How do you grip a protein surface where charges of both signs crowd around small hydrophobic patches? A binder has to cover the greasy parts while leaving the nearby charges with water or a suitable partner. The target here is the urease accessory protein UreE from Fredinandcohnia, possibly a single domain of it, and the binder is a nanobody. All structures and binding effects below are model predictions, not experimental findings.

The target sequence: MIIEKVLTNIEEMDRSEIEKRHIEKVYLESSHLVKRIQRVKTDHGKEIGIRLKEARDLEAGDVLYMDDKNMIVIDVLSDDLLVISPQNIKEMGTIAHQLGNRHIPAQFEDENMLVQYDYLIEELLQQLEIPYKREDRKVKQAFRHIGHSHG

The starting nanobody: QVQLVESGGGVVQPGRSLRLSCAASGSLSNILSMGWYRQAPGKQRELVASISIELGETNYADSVKGRFTISRDNSKNTMYLQMNSLKPEDTAVYYCYAIALDRRGSDGPWIDLYWGQGTQVTVSS

This is the structural model for those sequences.
């Protein structure tokens, strides 16, 4: 089976459309969401090839296959994250500038900043007295360097 | 988080019946469906039966249609598999499973799969 496009995302589906189908999952490391060409296995052992024609990353919840009774959905393995919770715009600006200068990829969720765990980043957050916690979490999208669009 | 505990397995003669139970506990409000898989020695795990929670729709593997019936008791958060006319080829470890949807605000769309530890069913003379 070769998958050439993402059909939809479960975020866009009604509960009844999801509930009526058997679910197979493809578990990917978050870093593999950027791979538009790859061979994967479902959690039921089915081998599938992904060869996306669109220039896009995979995301958690992406539906690769769907018929009346079955669907195959992307899921993501957890990352070891720092969840940074700046208390105001000055703190957010300070940490974003510091981590941006270090080329640290980041994601943003409401008022939080997410980065992959690094003990040096943790020490920086402690030095700056910026609230954070360390969590194992699934991310919806891959971490990407913002500067890569310039090169 | 969801925990699933199976019971009711055993050794029976061909043609007899067993009833498997799966008790669910934990965060149950987002469960979409529940069901049973089985795994015989040397074979891959296969779907036996499933039931959707809000729709009440059931699905069965062809090998068990007409013999097995899935049902659930919402008041006890318990799912059952009634297995009639058992055959030696039904011998397997039976696993309860549940599919949950954590439909997101900001966290992303998650489908979580939960498995029980399994209960042995052996059909032999």
């Amino acid at each position: 089976m070769i998958i050439e496009k993402v059909l939809t995302n479960i975020e866009e589906m009604d509960r009844s459309e999801i509930e009526k189908r058997h679910i197979e999952k493809v578990y990917l490391e978050s870093s593999h969401l950027v791979k538009r060409i790859q061979r994967v296995k479902t959690d039921h052992g089915k081998e599938i090839g992904i060869r996306l024609k669109e220039a896009r990353d995979l995301e958690a919840g992406d539906v690769l296959y769907m018929d009346d009774k079955n669907m195959i959905v992307i899921d993501v393995l957890s990352d070891d994250l720092l969840v940074i919770s700046p208390q105001n715009i000055k703190e957010m600006g300070t940490i974003a500038h510091q981590l941006g200068n270090r080329h640290i990829p980041a994601q943003f969720e409401d008022e939080n900043m997410l980065v992959q765990y690094d003990y040096l980043i943790e020490e920086l957050l402690q030095q700056l007295e910026i609230p954070y916690k360390r969590e194992d979490r699934k991310v919806k999208q891959a971490f990407r360097h913002i500067g890569h669009s310039h090169g | 988080q969801v925990q699933l505990v199976e019971s009711g397995g055993g050794v029976v003669q061909p043609g007899r019946s067993l009833r498997l139970s799966c008790a669910a506990s934990g965060s149950l409000s987002n469960i979409l469906s529940m069901g049973w898989y089985r795994q015989a020695p040397g074979k891959q795990r296969e779907l036996v039966a499933s039931i959707s929670i809000e729709l009440g729709e059931t699905n069965y593997a062809d090998s068990v249609k007409g013999r097995f019936t899935i049902s659930r008791d919402n008041s006890k958060n318990t799912m059952y598999l009634q297995m009639n006319s058992l055959k030696p080829e039904d011998t397997a470890v039976y696993y309860c499973y549940a599919i949950a949807l954590d439909r997101r605000g900001s966290d992303g769309p998650w489908i979580d799969l939960y498995w029980g530890q399994g209960t042995q069913v052996t059909v032999s003379s």

Residues are numbered sequentially along each chain, not by an antibody scheme. At the outset, the binder's CDR1 and CDR2 loops meet the target helix bearing Arg15 and Glu19, while CDR3 reaches across Ile10, Ile23 and Lys25. Each trial changes the template, meaning the best design so far.

The first trial puts arginine in place of the binder's Ser52, in CDR2, and predicted binding is diminished. Serine rests against the target's Glu19, which might seem to invite a positive charge, but the variant cannot be placed with confidence. Arginine may simply be too long here.

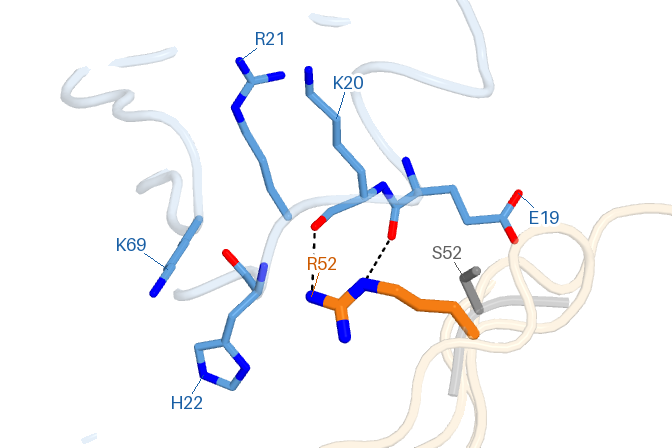
Arginine in place of Ser52 near the target's Glu19 and His22, with the old side chain gray, the new one orange and target residues blue. In every panel, a dashed line is a polar contact in that particular model; the text goes by what most predictions agree on, which may be fewer bonds.

Putting glycine in place of Leu101, tyrosine in place of Arg103 and arginine in place of Ser106, all in CDR3, compromises predicted affinity. In the template, Arg103 hydrogen-bonds to the backbone of the target's Met13, and the other two only graze the surface. The variant has no reliable pose, and no single change can be blamed.

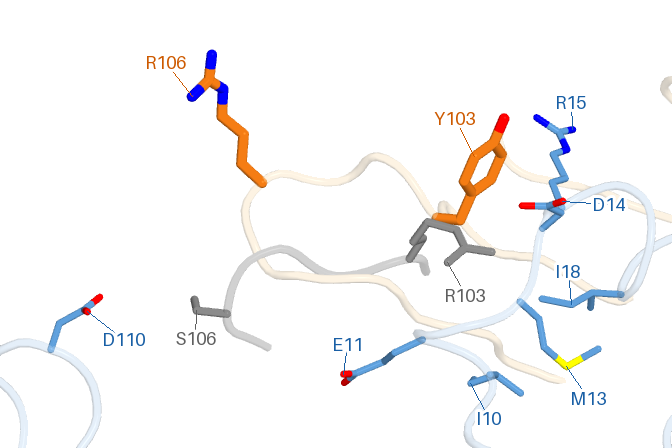
Tyrosine in place of Arg103 and arginine in place of Ser106, with the target's Glu11, Met13 and Asp110.

In terms of predicted binding, tyrosine in place of Ser52, arginine in place of Leu55 and aspartate in place of Leu113 are together neither a gain nor a loss. The pose shifts. Tyr52 hydrogen-bonds to the target's His22, and Asp113 turns simple packing on the target's Lys25 into salt bridges with Lys25 and Lys138. Meanwhile, position 55 loses its backbone hydrogen bond to Glu19, and CDR1 loses contact with Arg15. These effects appear to cancel, and the template stays.

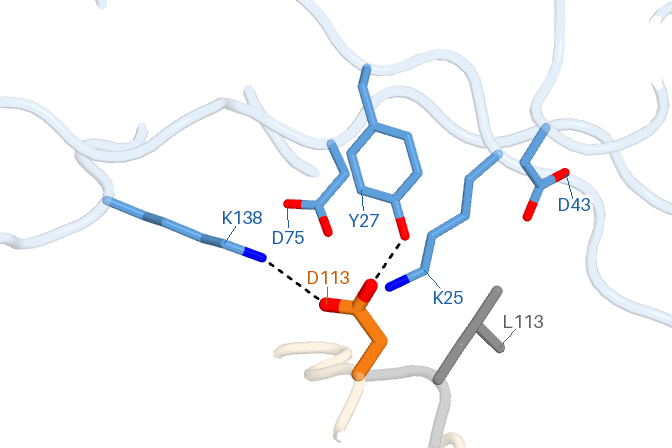
Aspartate in place of Leu113, with the target's Lys25, Tyr27, Asp75 and Lys138.

With tyrosine in place of Ser52 alone, the binder's modelled hold is weaker. Serine's contact with the target's Glu19 gives way to an uncertain pose. The ring's acceptable fit in the previous trial therefore seems to depend on one or both accompanying changes.

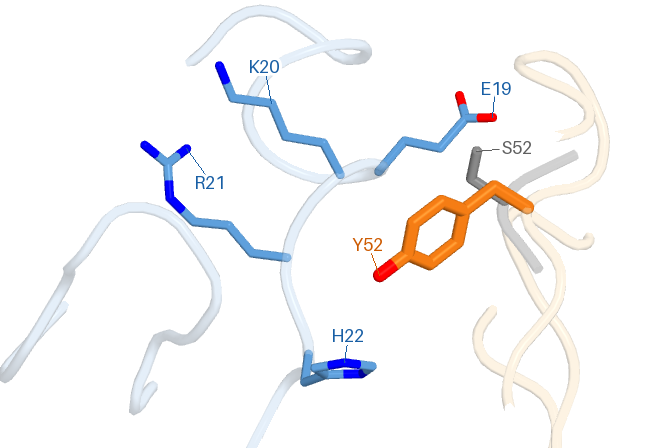
Tyrosine in place of Ser52, with the target's Glu19, Lys20 and His22.

Next comes glycine in place of Ser106, and predicted binding is enhanced. Serine only brushes the target's Glu109 and Asp110, and glycine makes no lasting contact, but the binder's Trp110 now packs against the target's Val76. Glycine's backbone freedom may let CDR3 settle more comfortably. This variant becomes the template.

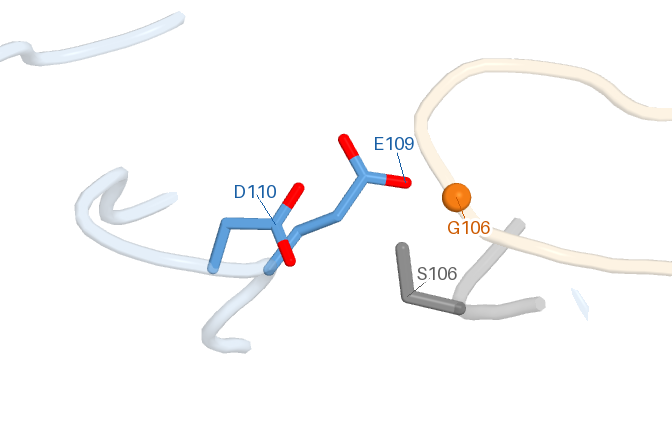
Glycine in place of Ser106, with the target's Glu109 and Asp110.

Histidine in place of Ser52, tyrosine in place of Glu57 and histidine in place of Ile111 together severely compromise predicted affinity. No dependable pose emerges. Glu57 has little contact to lose, whereas Ile111 packs on the target's Ile10, Ile23 and Lys25 and hydrogen-bonds to Lys25 through its backbone. A polar ring could suit that patch poorly, though the trial does not isolate it.

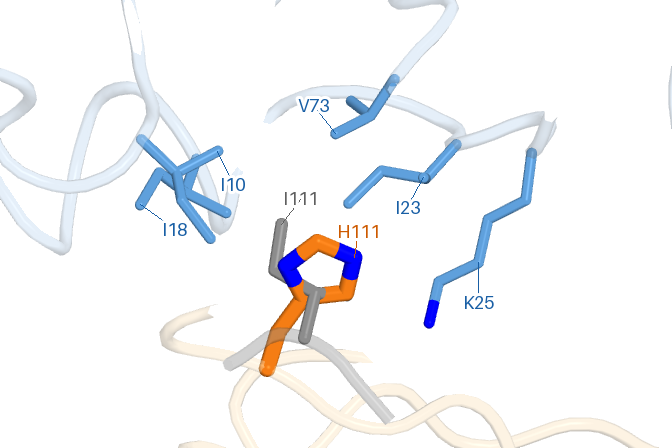
Histidine in place of Ile111, laid onto the earlier pose beside the target's Ile10, Ile23 and Lys25.

For predicted binding, leucine in place of Pro109, in CDR3, is an improvement over the template. Proline packs only on the target's Glu11. Leucine also reaches Ile10 and forms backbone hydrogen bonds with Glu11 and Lys140, plausibly helped by the backbone NH that proline lacks. The binder's Arg103 gains a salt bridge to Glu11 as well. Leu109 is carried forward.

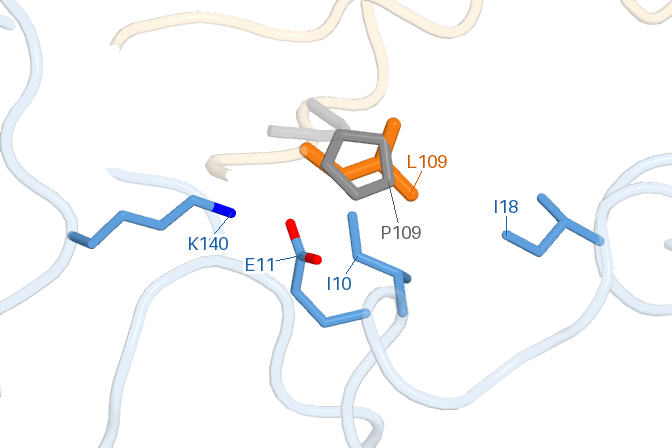
Leucine in place of Pro109, with the target's Ile10, Glu11 and Lys140.

With phenylalanine in place of Leu109, the computed hold on the target is weaker. The ring keeps leucine's contacts and even extends to the target's Ile18, but the binder's Arg103 loses its salt bridge to Glu11. The extra bulk may disturb the loop more than the added packing repays.

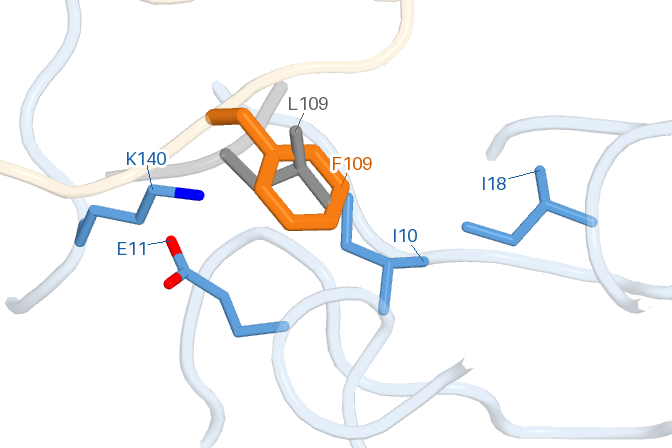
Phenylalanine in place of Leu109, with the target's Ile10, Glu11, Ile18 and Lys140.

Now tyrosine goes in place of Ile111, and predicted binding is greatly diminished. Isoleucine's fit against the target's Ile10, Ile23 and Lys25 is replaced by no convincing pose at all. This change stands alone and echoes the histidine variant, suggesting that the patch needs a compact aliphatic side chain.

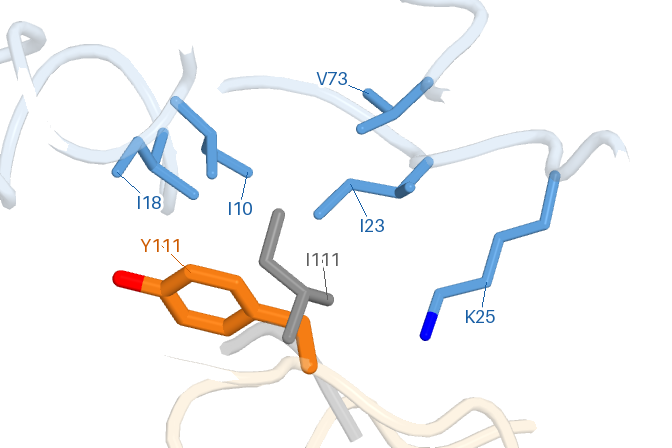
Tyrosine in place of Ile111, with the target's Ile10, Ile23, Lys25 and Val73.

Combining glutamate in place of Asn59, phenylalanine in place of Trp110 and aspartate in place of Leu113 boosts predicted affinity. Asn59 hardly reaches the target, while Glu59 hydrogen-bonds to its His22, a partner that the binder's Tyr37 gives up. Phe110 keeps tryptophan's packing on the target's Ala60, Lys138 and Lys140 but lets go of Val76 and Val139. Asp113 pairs its charge with Lys25. The credit cannot be divided, and all three enter the template.

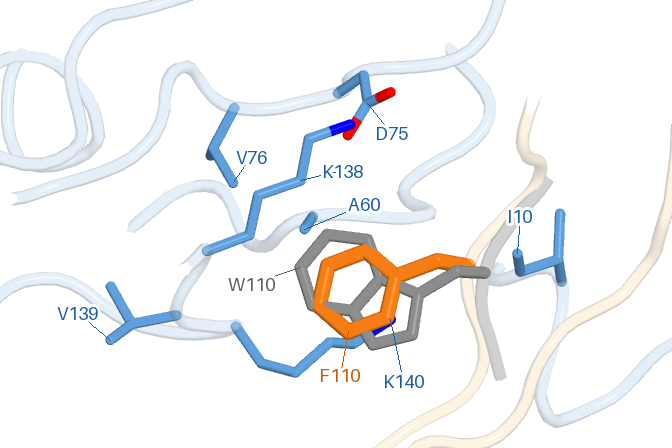
Phenylalanine in place of Trp110, with the target's Ala60, Val76, Lys138, Val139 and Lys140.

Leucine in place of Glu59, asparagine in place of Arg103 and tryptophan in place of Leu109 make a large step backward in predicted binding. Leu59 still touches the target's His22 but cannot hydrogen-bond to it. Short, neutral Asn103 forfeits the salt bridge to Glu11, and Trp109 keeps the backbone hydrogen bonds but no longer packs on Ile10. Any of these losses could contribute.

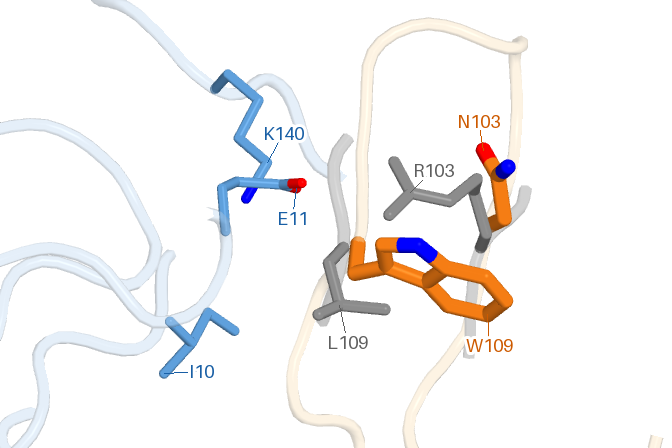
Tryptophan in place of Leu109 and asparagine in place of Arg103, with the target's Ile10, Glu11 and Lys140.

With isoleucine in place of Leu109, the binder's predicted hold is weaker. The backbone hydrogen bonds survive, but packing on the target's Ile10 disappears, as does the bridge from the binder's Arg103 to Glu11. Isoleucine is leucine's size but branches closer to the backbone, so shape seems to matter here.

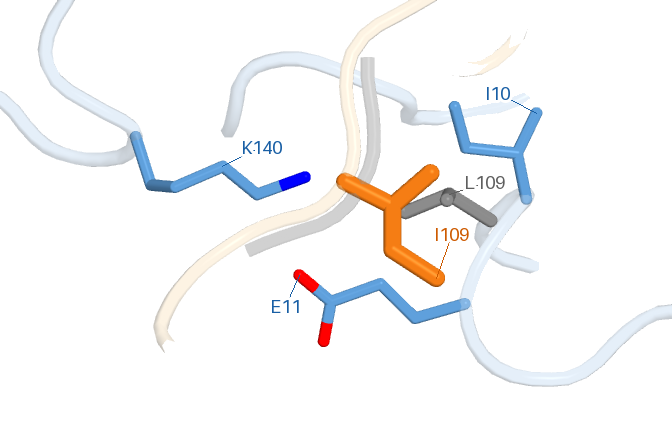
Isoleucine in place of Leu109, with the target's Ile10, Glu11 and Lys140.

In CDR1, arginine goes in place of Leu32, and modelled binding is sharply diminished. Leucine lies against the target's Arg15 and Glu19. Arginine gains a salt bridge to Glu19 but leaves Arg15, which also loses its backbone hydrogen bonds with the binder's Ser29 and Ile31. Repulsion between the arginines is a plausible cause.

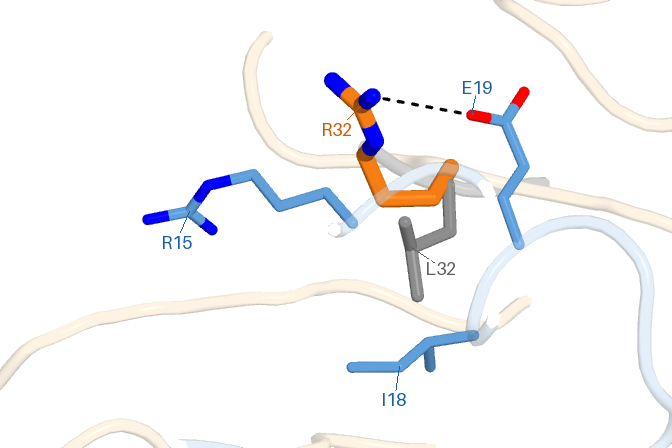
Arginine in place of Leu32, with the target's Arg15, Ile18 and Glu19.

In CDR2, valine in place of Ser52, arginine in place of Glu54 and threonine in place of Leu55 jointly raise predicted affinity. Glu54 bridges to the target's Arg15 but sits close to the like charge of Glu19. Arg54 instead forms a salt bridge with Glu19, while the binder's Asn30 hydrogen-bonds to Arg15. Val52 packs on the target's His22, and Thr55 stays against Lys20, although backbone hydrogen bonds to Glu19 are lost. The charge reversal is an appealing explanation, but it is not tested alone. All three changes are kept.

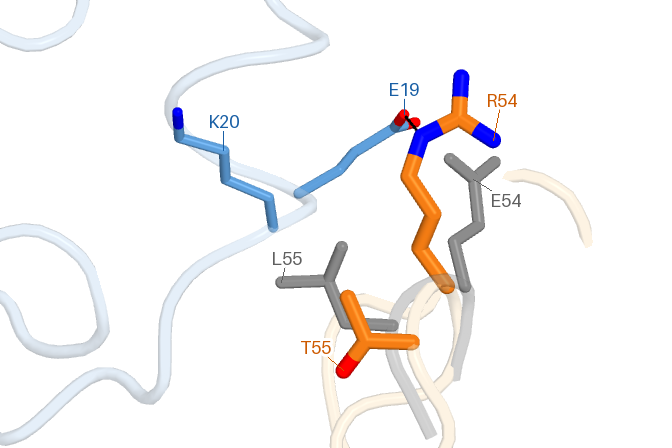
Arginine in place of Glu54 and threonine in place of Leu55 near the target's Glu19 and Lys20, with the old binder laid onto the new pose.

For predicted binding, aspartate in place of Arg104, in CDR3, comes out about level with the template. Arginine packs on the target's Lys138 despite their shared charge. Aspartate forms a salt bridge with the target's Arg137 but lands near its Glu109, apparently trading one mixed environment for another. Arg104 stays.

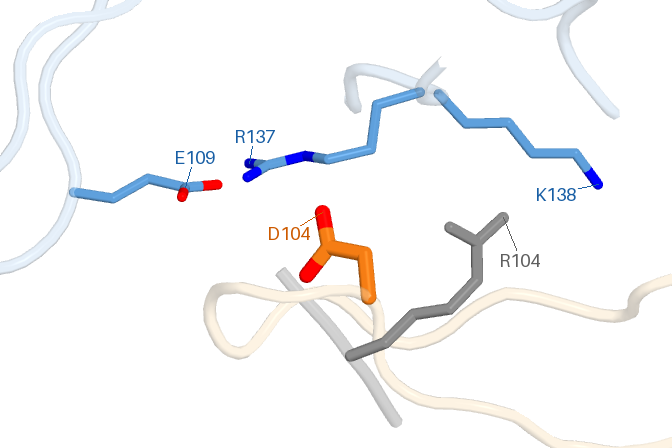
Aspartate in place of Arg104, with the target's Glu109, Arg137 and Lys138.

With lysine in place of Gly105, the computed hold is essentially unchanged. Both residues only skim the target's Glu109 and Arg137, and the binder's Asp107 picks up attraction to Arg137 along with repulsion from Glu109. The template keeps its glycine.

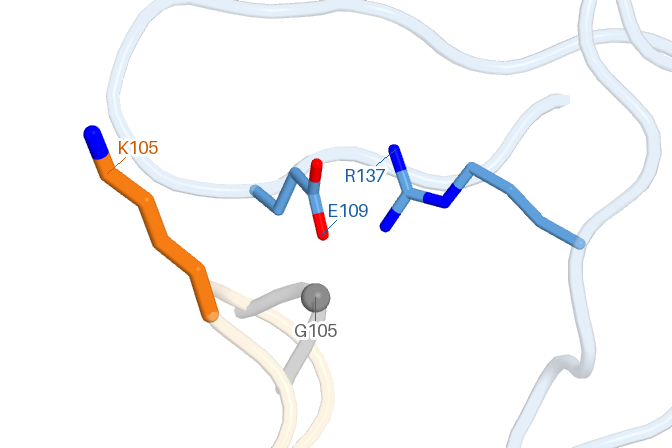
Lysine in place of Gly105, with the target's Glu109 and Arg137.

The best design overall carries Val52, Arg54, Thr55, Glu59, Gly106, Leu109, Phe110 and Asp113. It has a confidently modelled interface and is predicted to bind far better than the starting nanobody.

Its sequence: QVQLVESGGGVVQPGRSLRLSCAASGSLSNILSMGWYRQAPGKQRELVASIVIRTGETEYADSVKGRFTISRDNSKNTMYLQMNSLKPEDTAVYYCYAIALDRRGGDGLFIDDYWGQGTQVTVSS

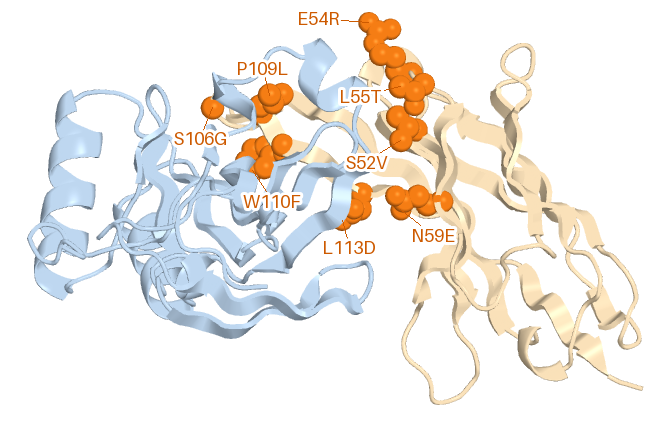
The final complex, with the target pale blue, the binder pale orange and side chains that differ from the start as orange spheres.

So what does this target want? The predictions favor precisely shaped aliphatic side chains on the patch around its Ile10 and Ile23: isoleucine at binder position 111, and leucine at 109, where the backbone also bonds to the target's Glu11 and Lys140. They favor glycine at binder position 106, and leucine over arginine at 32.

Around that core, the favored design pairs the binder's Arg103 with the target's Glu11, Arg54 with Glu19, Glu59 with His22 and Asp113 with Lys25. It also sets a small Val52 against His22 and an aromatic Phe110 against Ala60 and Lys138. Apart from Arg103, these residues arrive in groups, so their individual worth is uncertain.

The models argue against rings at 109 and 111, isoleucine at 109, and bulky residues introduced alone at 52. Charge changes at 104 and 105, facing the target's mixed Glu109 and Arg137, bring no predicted gain. Here, a new salt bridge or extra packing does not pay off reliably when it disrupts the contacts beside it.